Reading an antibody interface with an MCpol domain protein, mutant by mutant

The starting design is an antibody Fv that sits across helices and loops of its target, an MCpol domain-containing protein from Bacteroidota. All structures and binding effects here are computed, with none measured.

Target: MKYQFAFFDGDNVGNTLEILLLDNNVRQAQNLSENINRAIIEIKEKLQNKGDIIIAGGDDILVRLKNDDDLVKILEDIRQIFANTTGLTISCGVGKDIQTAIYQLSIAKLYGKNQIKFSK

Starting design: VH: QVQLVESGGGVVQPGRSLRLSCAASGFTLDDYQMHWVRQAPGKGLEWVAVIYDDGEFDYYADSVKGRFTISRDNSKNTLYLQMNSLRAEDTAVYYCARIIKEPGSGGNAFDIWGQGTMVTVSS VL: DIQMTQSPSTLSASVGDRVTITCRASQSVINALAWYQQKPGKAPKLLIYKASTLQSGVPLRFSGSGSGTEFTLTISSLQPDDFATYYCQQRATFFTFGQGTKVEIK

Co-folded model of the target and the binder:
Amino acid sequence: MKYQFAFFDGDNVGNTLEILLLDNNVRQAQNLSENINRAIIEIKEKLQNKGDIIIAGGDDILVRLKNDDDLVKILEDIRQIFANTTGLTISCGVGKDIQTAIYQLSIAKLYGKNQIKFSK
Amino acid sequence: QVQLVESGGGVVQPGRSLRLSCAASGFTLDDYQMHWVRQAPGKGLEWVAVIYDDGEFDYYADSVKGRFTISRDNSKNTLYLQMNSLRAEDTAVYYCARIIKEPGSGGNAFDIWGQGTMVTVSS
Amino acid sequence: DIQMTQSPSTLSASVGDRVTITCRASQSVINALAWYQQKPGKAPKLLIYKASTLQSGVPLRFSGSGSGTEFTLTISSLQPDDFATYYCQQRATFFTFGQGTKVEIK
């Protein structure tokens, strides 16, 4: 069975929270933190029986998924769930091992965030 | 100098097949997400399919899923769309398009388009 | 699916006019929005991506604004070359285009 690792990381989450706290917007920071938690819970539910969740916390998700016809759809759905729930985007790197997924995630971030990069 | 050129369009009867080609020049096709987008006569644009990296990952609009296959041949720097079980509603100009890949761009838009090739499906 | 609705569908304008076209998304696309220009018999041409970033080689009279669900394309002073159909496109999930706005000479 062929598998792919997908590593998701929220875009500008840390910076957004830091700006809110520096501006003394504590309630907005709390709301964002709560919405991120809800997004991660919803994403975990989406991934139920779809693969092995390795990390799911903060604004990060690492999952091993079957490389089948649903892979691209699942990854795009996760981006939409995070965006709809938090108002921030999420980037993803995909590869046949974790190191490759991490590398592709860094490429997604460098090329403007809010995207999925697959390994060549 | 960067260019995409589609070919292979024509008039066919419903239920038949066609294979469209999109020849790329001035860049390496394999480095980009490539797409097909179509436009029915007098209508707007409709996204059809994507192929990601070395042709391992692809996805399709629901209207064509199971009938169309996107592929590429890196040795010829050419993208393809195999269209099977054609229907009248597939009648359109078919464009190939390249996803933008500038630093900071987000990969959200098509920066290079071909001229299009017309597919007419009628009895 | 995210539906994209443009308004107006057709707009008559004169050279020198300020033209504004609106695009509304059925759900938030944050800033994942592009604008294209298309002339009859030609392929679309990218004008703006990420809601407000001007594509290289596009005249400065074009600008984009908005975020979330409502976006505008503005042509500050319409030129003869700008009579065309304009499309918005979202990329929050896959790709959806608006139905188009035709800008015609008055």

Numbering runs sequentially along each chain. Antibody residues are marked VH or VL, and unmarked residues are the target's. In CDR-H2, VH Tyr52, VH Phe57 and VH Tyr59 cover a largely hydrophobic patch around Val72 and Phe118. CDR-H3 meets the Tyr111 region, while CDR-L1 and CDR-L3 lie along the helix bearing Glu76, Arg79 and Gln80. Each mutant is built on and compared with the reference, the best design so far.

1. Q: VH Asp53, in CDR-H2, grazes Phe118 and Lys120. With aspartate 53 to serine, would predicted binding get stronger? A: No, it would weaken greatly. No reliable pose emerges. The acid may suit this lysine-rich stretch of the target or help shape its own loop.

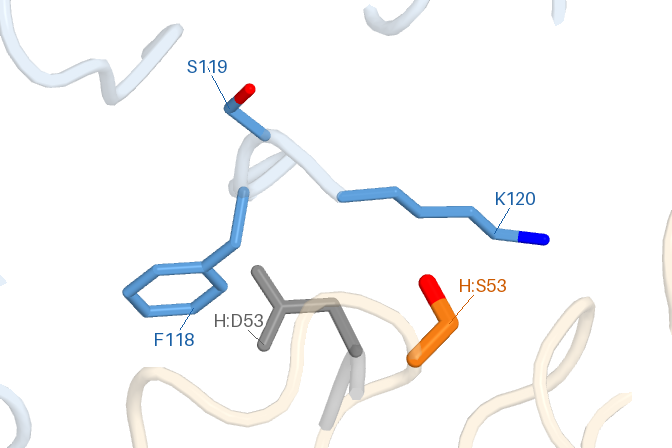
VH aspartate 53 to serine, overlaid near Phe118 and Lys120, with the old side chain gray, the new orange and target residues blue. Only one of the repeated predictions is pictured each time, with dashes for its possible hydrogen bonds; the text counts only contacts that most of the models share.

2. Q: VH Gly55, in CDR-H2, has no lasting target contact. Is the target predicted to be bound less tightly after glycine 55 to serine? A: No, more tightly, and this mutant becomes the reference. The serine brushes Phe118, Ser119 and Lys120, and VH Asp54 gains a salt bridge with Lys120. Serine may steady the turn.

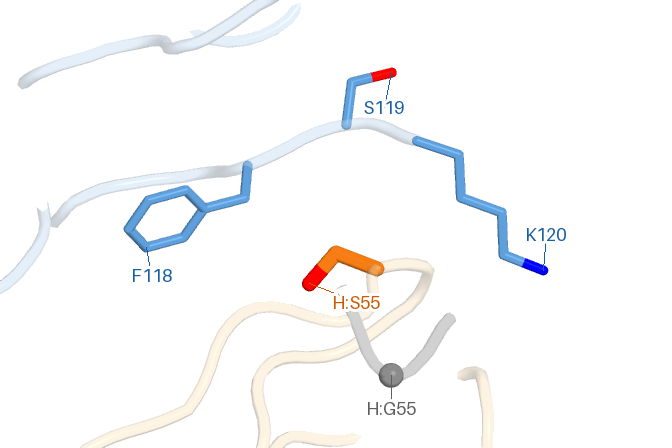
VH glycine 55 to serine, overlaid near Phe118, Ser119 and Lys120.

3. Q: VL Arg91, in CDR-L3, forms a salt bridge with Glu76 and lies near the like-charged Arg79. Which way does predicted affinity move with arginine 91 to lysine? A: Sharply downward. The model cannot place this mutant with confidence. Lysine keeps the charge, so arginine's reach and broad hydrogen-bonding head probably matter.

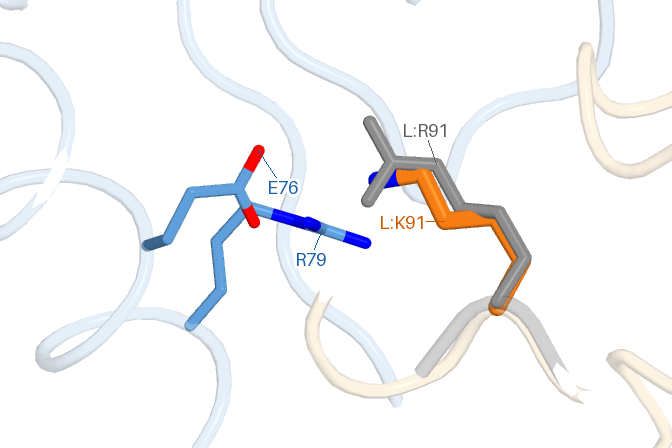
VL arginine 91 to lysine, with Glu76 and Arg79.

4. Q: VH Lys101, in CDR-H3, rests against Tyr111. What is the computed verdict on lysine 101 to isoleucine: tighter, looser or the same binding? A: Looser. Isoleucine makes no stable contact, and the VH Gly106 backbone bond to Tyr111 disappears, although VH Tyr52 bonds to Glu76 and VL Phe94 meets Lys73. A shorter, branched chain may reach the ring poorly.

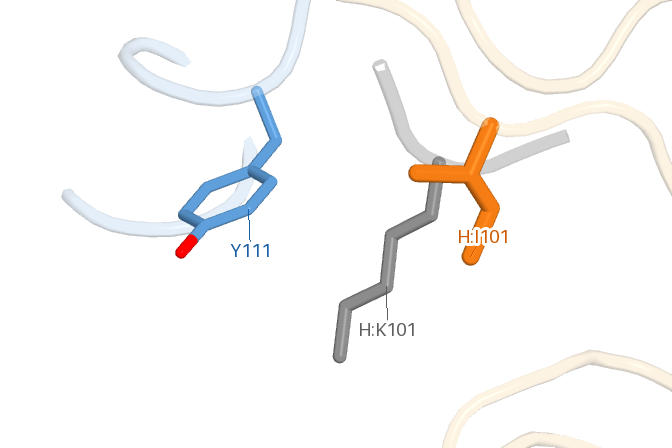
VH lysine 101 to isoleucine, with Tyr111.

5. Q: VH Gly106, in CDR-H3, and VL Ala92, in CDR-L3, hydrogen-bond through their backbones to Tyr111 and Arg79 respectively. With glycine 106 to leucine and alanine 92 to tryptophan, would modelled binding strengthen? A: No, it would weaken drastically, leaving no trustworthy pose. Crowding is plausible, but either mutation could be responsible.

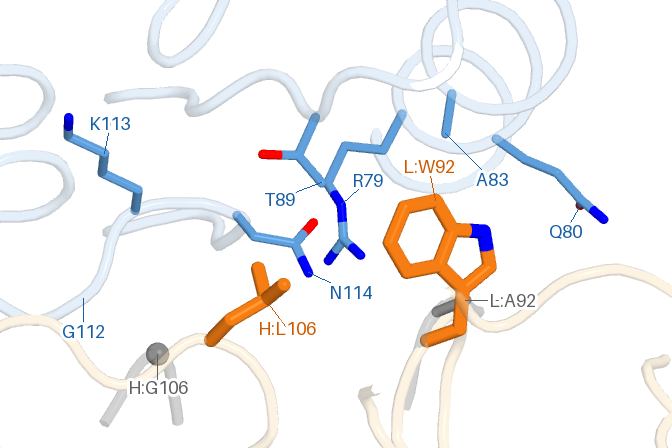
VH glycine 106 to leucine and VL alanine 92 to tryptophan, with Arg79, Gln80, Lys113 and Asn114.

6. Q: VH Phe57 lies against Gln4, Asn67, Leu71, Val72 and Phe118, and VH Lys101 against Tyr111. Is predicted binding less tight after phenylalanine 57 to tyrosine with lysine 101 to leucine? A: Yes, less tight. Yet the tyrosine hydrogen-bonds to Gln4 and Asn67, the leucine keeps the Tyr111 contact, and VH Tyr52 and VL Gln27 gain bonds to Glu76 and Gln80 respectively. These contacts do not explain the decline.

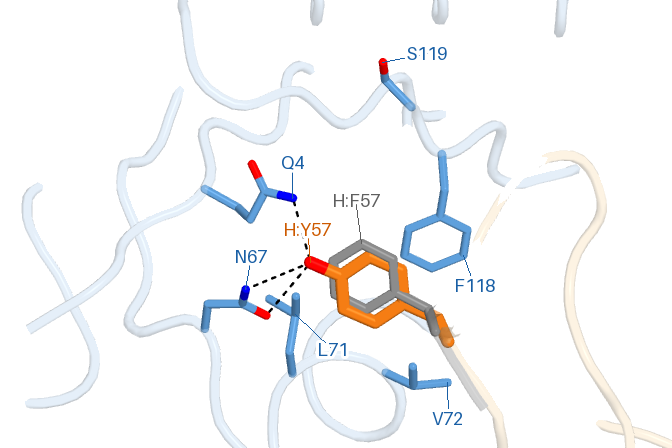
VH phenylalanine 57 to tyrosine, with Gln4, Asn67, Leu71, Val72 and Phe118.

7. Q: Where does predicted affinity go with VH phenylalanine 57 to tyrosine alone, in that same pocket? A: Downward. The ring keeps its packing partners and bonds to Gln4 and Asn67, while VH Tyr52 again bonds to Glu76. Burying a hydroxyl means stripping away its water, a cost the new bonds may not repay.

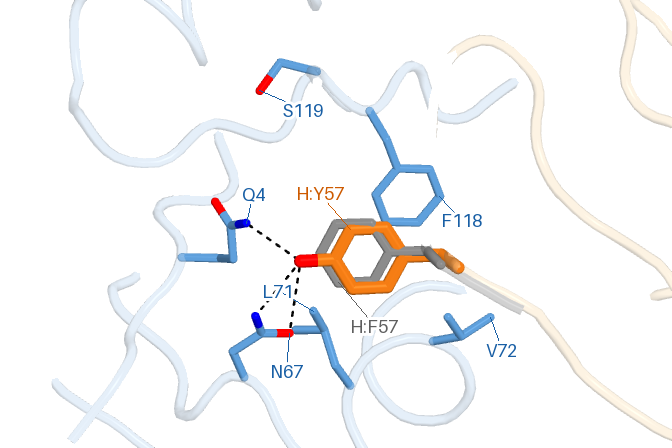
VH phenylalanine 57 to tyrosine, with Gln4, Asn67 and Phe118.

8. Q: VH Gly107, in CDR-H3, just reaches Gln115. Is modelled binding tighter, looser or the same with glycine 107 to lysine? A: Much looser. No dependable pose is found. A long, positive chain may be unwelcome near Lys117.

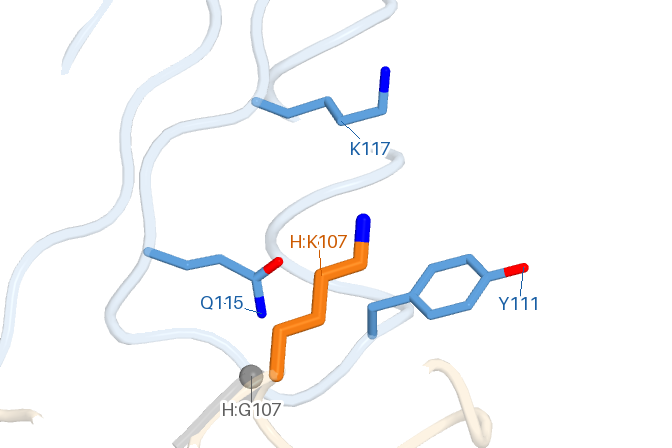
VH glycine 107 to lysine, with Tyr111, Gln115 and Lys117.

9. Q: VH Gly106 shares a backbone hydrogen bond with Tyr111. Would glycine 106 to tyrosine, by itself, strengthen predicted binding? A: No, it would weaken it severely, and the pose becomes uncertain. The loop probably needs glycine's small size or backbone freedom for its close approach.

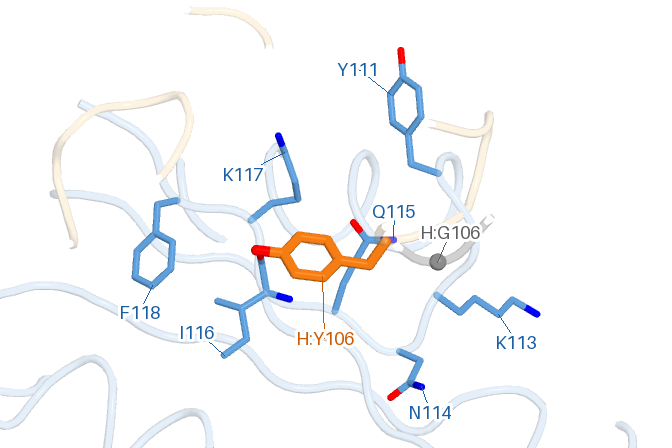
VH glycine 106 to tyrosine, overlaid near Tyr111, Asn114 and Gln115.

10. Q: VH Tyr59 leans on Val72 and Lys73. Is the target expected to be held less tightly after tyrosine 59 to arginine? A: Yes, far less tightly, with no convincing pose. Arginine gives up a flat ring and likely brings positive charge close to Lys73.

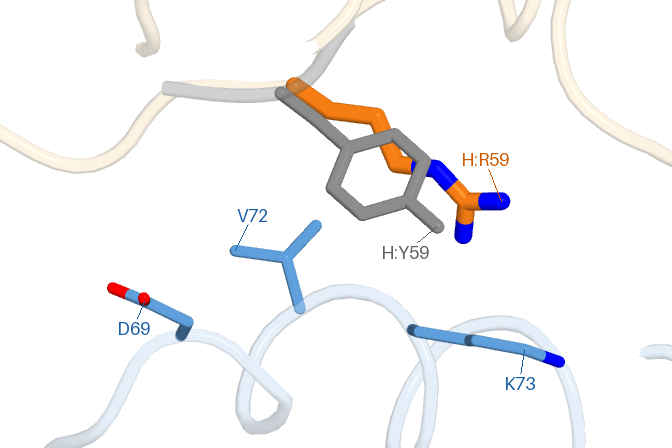
VH tyrosine 59 to arginine, with Asp69, Val72 and Lys73.

11. Q: VH Asp58, in CDR-H2, skims Val72, and VL Phe94, in CDR-L3, presses on Val72 and Glu76. How does predicted affinity move with aspartate 58 to leucine plus phenylalanine 94 to tyrosine? A: Steeply downward. The model settles on no firm pose. The lost acid or the added hydroxyl could be the cause, and the pair cannot separate them.

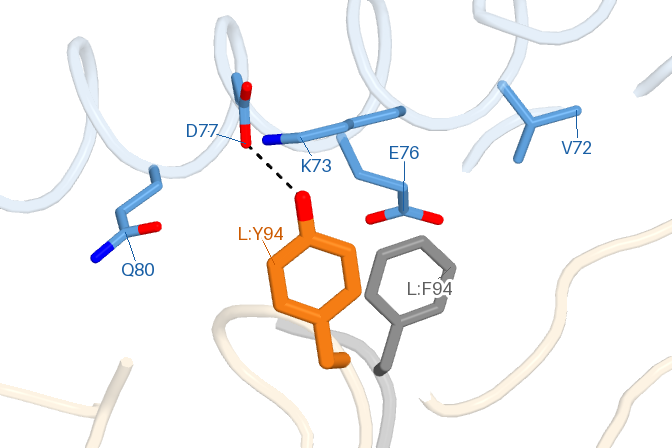
VL phenylalanine 94 to tyrosine, with Val72, Lys73 and Glu76.

12. Q: VL Thr93, in CDR-L3, sits against Gln80. What is the computed verdict on threonine 93 to serine: tighter, looser or the same? A: Tighter, and this mutant is the new reference. Serine only brushes Gln80, so added contact here does not explain the gain. Dropping a methyl group may let the loop settle more comfortably.

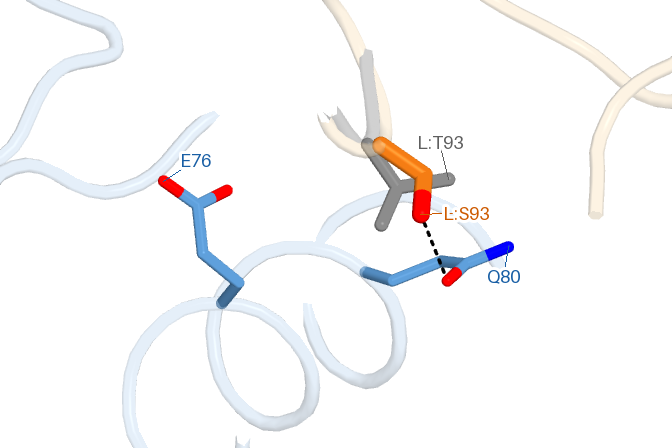
VL threonine 93 to serine, with Glu76 and Gln80.

13. Q: VH Gly106 bonds to the Tyr111 backbone, and VH Gly107 lightly touches Tyr111 and Gln115. Would glycine 106 to tyrosine with glycine 107 to leucine strengthen modelled binding? A: No, it would weaken it greatly. The tyrosine meets Thr89 and Asn114, the leucine meets Gln115, and VH Tyr52 bonds to Glu76. However, CDR-H3 loses its backbone bonds to Leu110 and Tyr111, VH Pro103 leaves Tyr111, and VL Ile30 leaves Thr89. The added bulk seems to displace the loop.

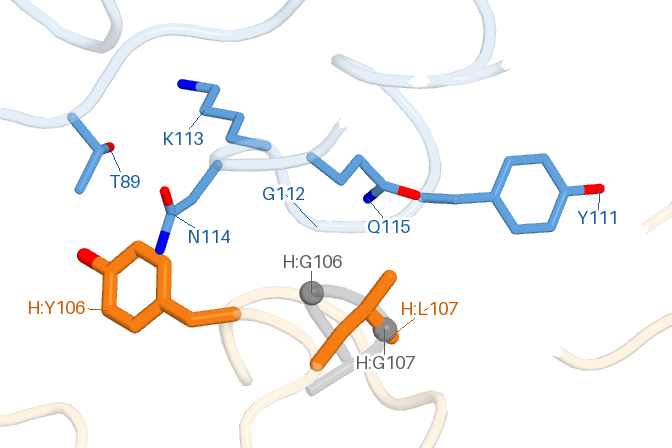
VH glycine 106 to tyrosine and glycine 107 to leucine, with Thr89, Tyr111, Asn114 and Gln115.

14. Q: VL Gln27, in CDR-L1, hydrogen-bonds to Asn84. Is predicted binding less tight after glutamine 27 to asparagine? A: Yes, less tight. One carbon shorter, the amide apparently falls short and merely grazes Asn84. CDR-H3 also loses contacts with Leu110 and Tyr111.

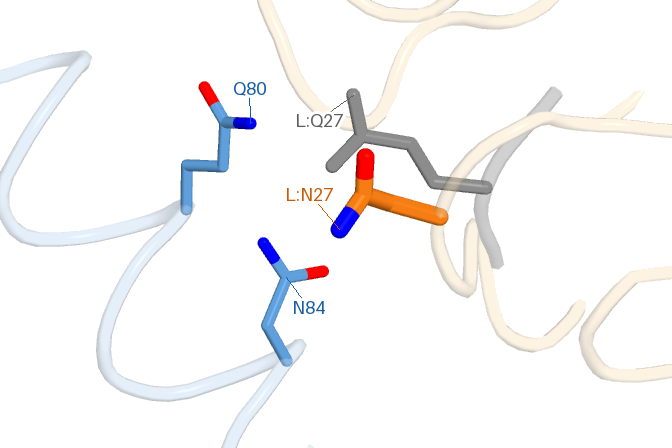
VL glutamine 27 to asparagine, with Gln80 and Asn84.

15. Q: VH Asp54 packs against Lys120 and bonds to its backbone, while VH Gly107 skims Tyr111 and Gln115. Which way does predicted affinity move with aspartate 54 to glutamine and glycine 107 to proline? A: Upward, so both mutations enter the reference. The glutamine keeps the backbone bond, the proline rests on Gln115, VH Ser55 packs against Phe118, and VL Arg91 bonds to the Asn114 backbone. CDR-H3 gives up some contacts with Leu110 and Tyr111. Proline may stiffen that loop usefully, but neither mutation can be credited alone.

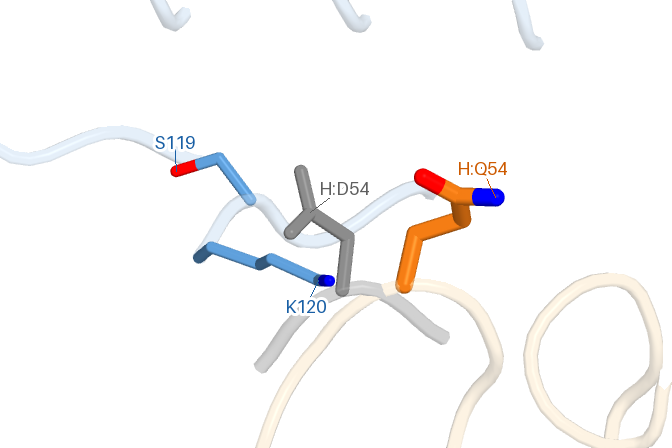
VH aspartate 54 to glutamine, with Ser119 and Lys120.

16. Q: VL Ala92 now sits at the fringe of Arg79 and Gln80. Is modelled binding tighter, looser or the same with alanine 92 to valine? A: Looser. The valine's backbone bonds to Arg79, VL Gln27 packs against Gln80 and Asn84, and VH Tyr52 bonds to Glu76, but VL Arg91 loses its bond to Asn114. The branched side chain may nudge CDR-L3 out of place.

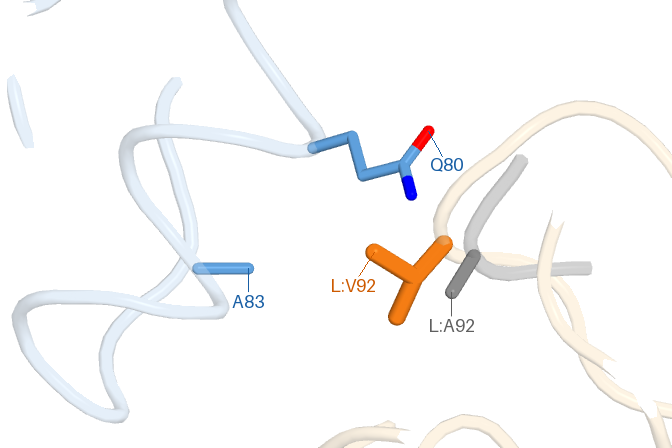
VL alanine 92 to valine, with Gln80 and Ala83.

The best design is mutant 15, which carries VH Gln54, VH Ser55, VH Pro107 and VL Ser93. It is predicted to bind far better than the start, with a confidently modelled interface.

Final design: VH: QVQLVESGGGVVQPGRSLRLSCAASGFTLDDYQMHWVRQAPGKGLEWVAVIYDQSEFDYYADSVKGRFTISRDNSKNTLYLQMNSLRAEDTAVYYCARIIKEPGSGPNAFDIWGQGTMVTVSS VL: DIQMTQSPSTLSASVGDRVTITCRASQSVINALAWYQQKPGKAPKLLIYKASTLQSGVPLRFSGSGSGTEFTLTISSLQPDDFATYYCQQRASFFTFGQGTKVEIK

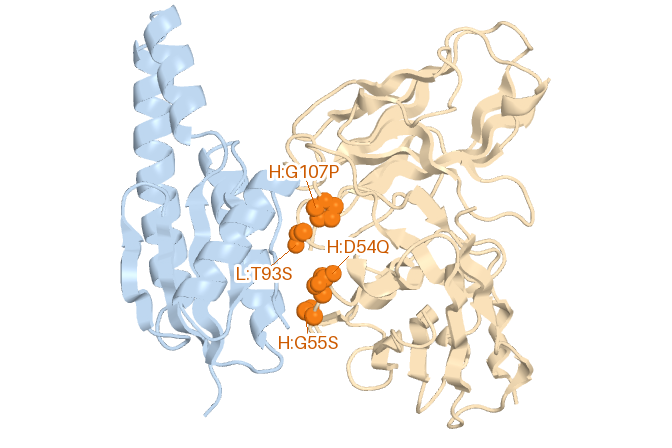
The whole final complex, with the target pale blue, the antibody pale orange and the mutated side chains as orange spheres.

What does this target want? The predictions favor aromatic cover around Val72 and Phe118, supplied by VH Tyr52, VH Phe57, VH Tyr59 and VL Phe94, with no hydroxyl at VH 57. They favor keeping VH Asp53, which pairs with Lys117 in the final model while VH Asp30 pairs with Lys120. Long side chains suit three sites: VH Lys101 against Tyr111, VL Arg91 reaching Asn114, and VL Gln27 reaching Asn84. VL Ile30 supplies hydrophobic packing against Ala83, Gly87 and Leu88.

Elsewhere the predictions favor compact residues: serine at VH 55 and VL 93, alanine at VL 92, glycine at VH 106, and proline at VH 107, tested only alongside VH Gln54. They argue against bulk at VH 106, against new positive charges at VH 59 or VH 107, and against trusting an extra hydrogen bond for its own sake, since several mutants gain one and are still predicted to bind less well.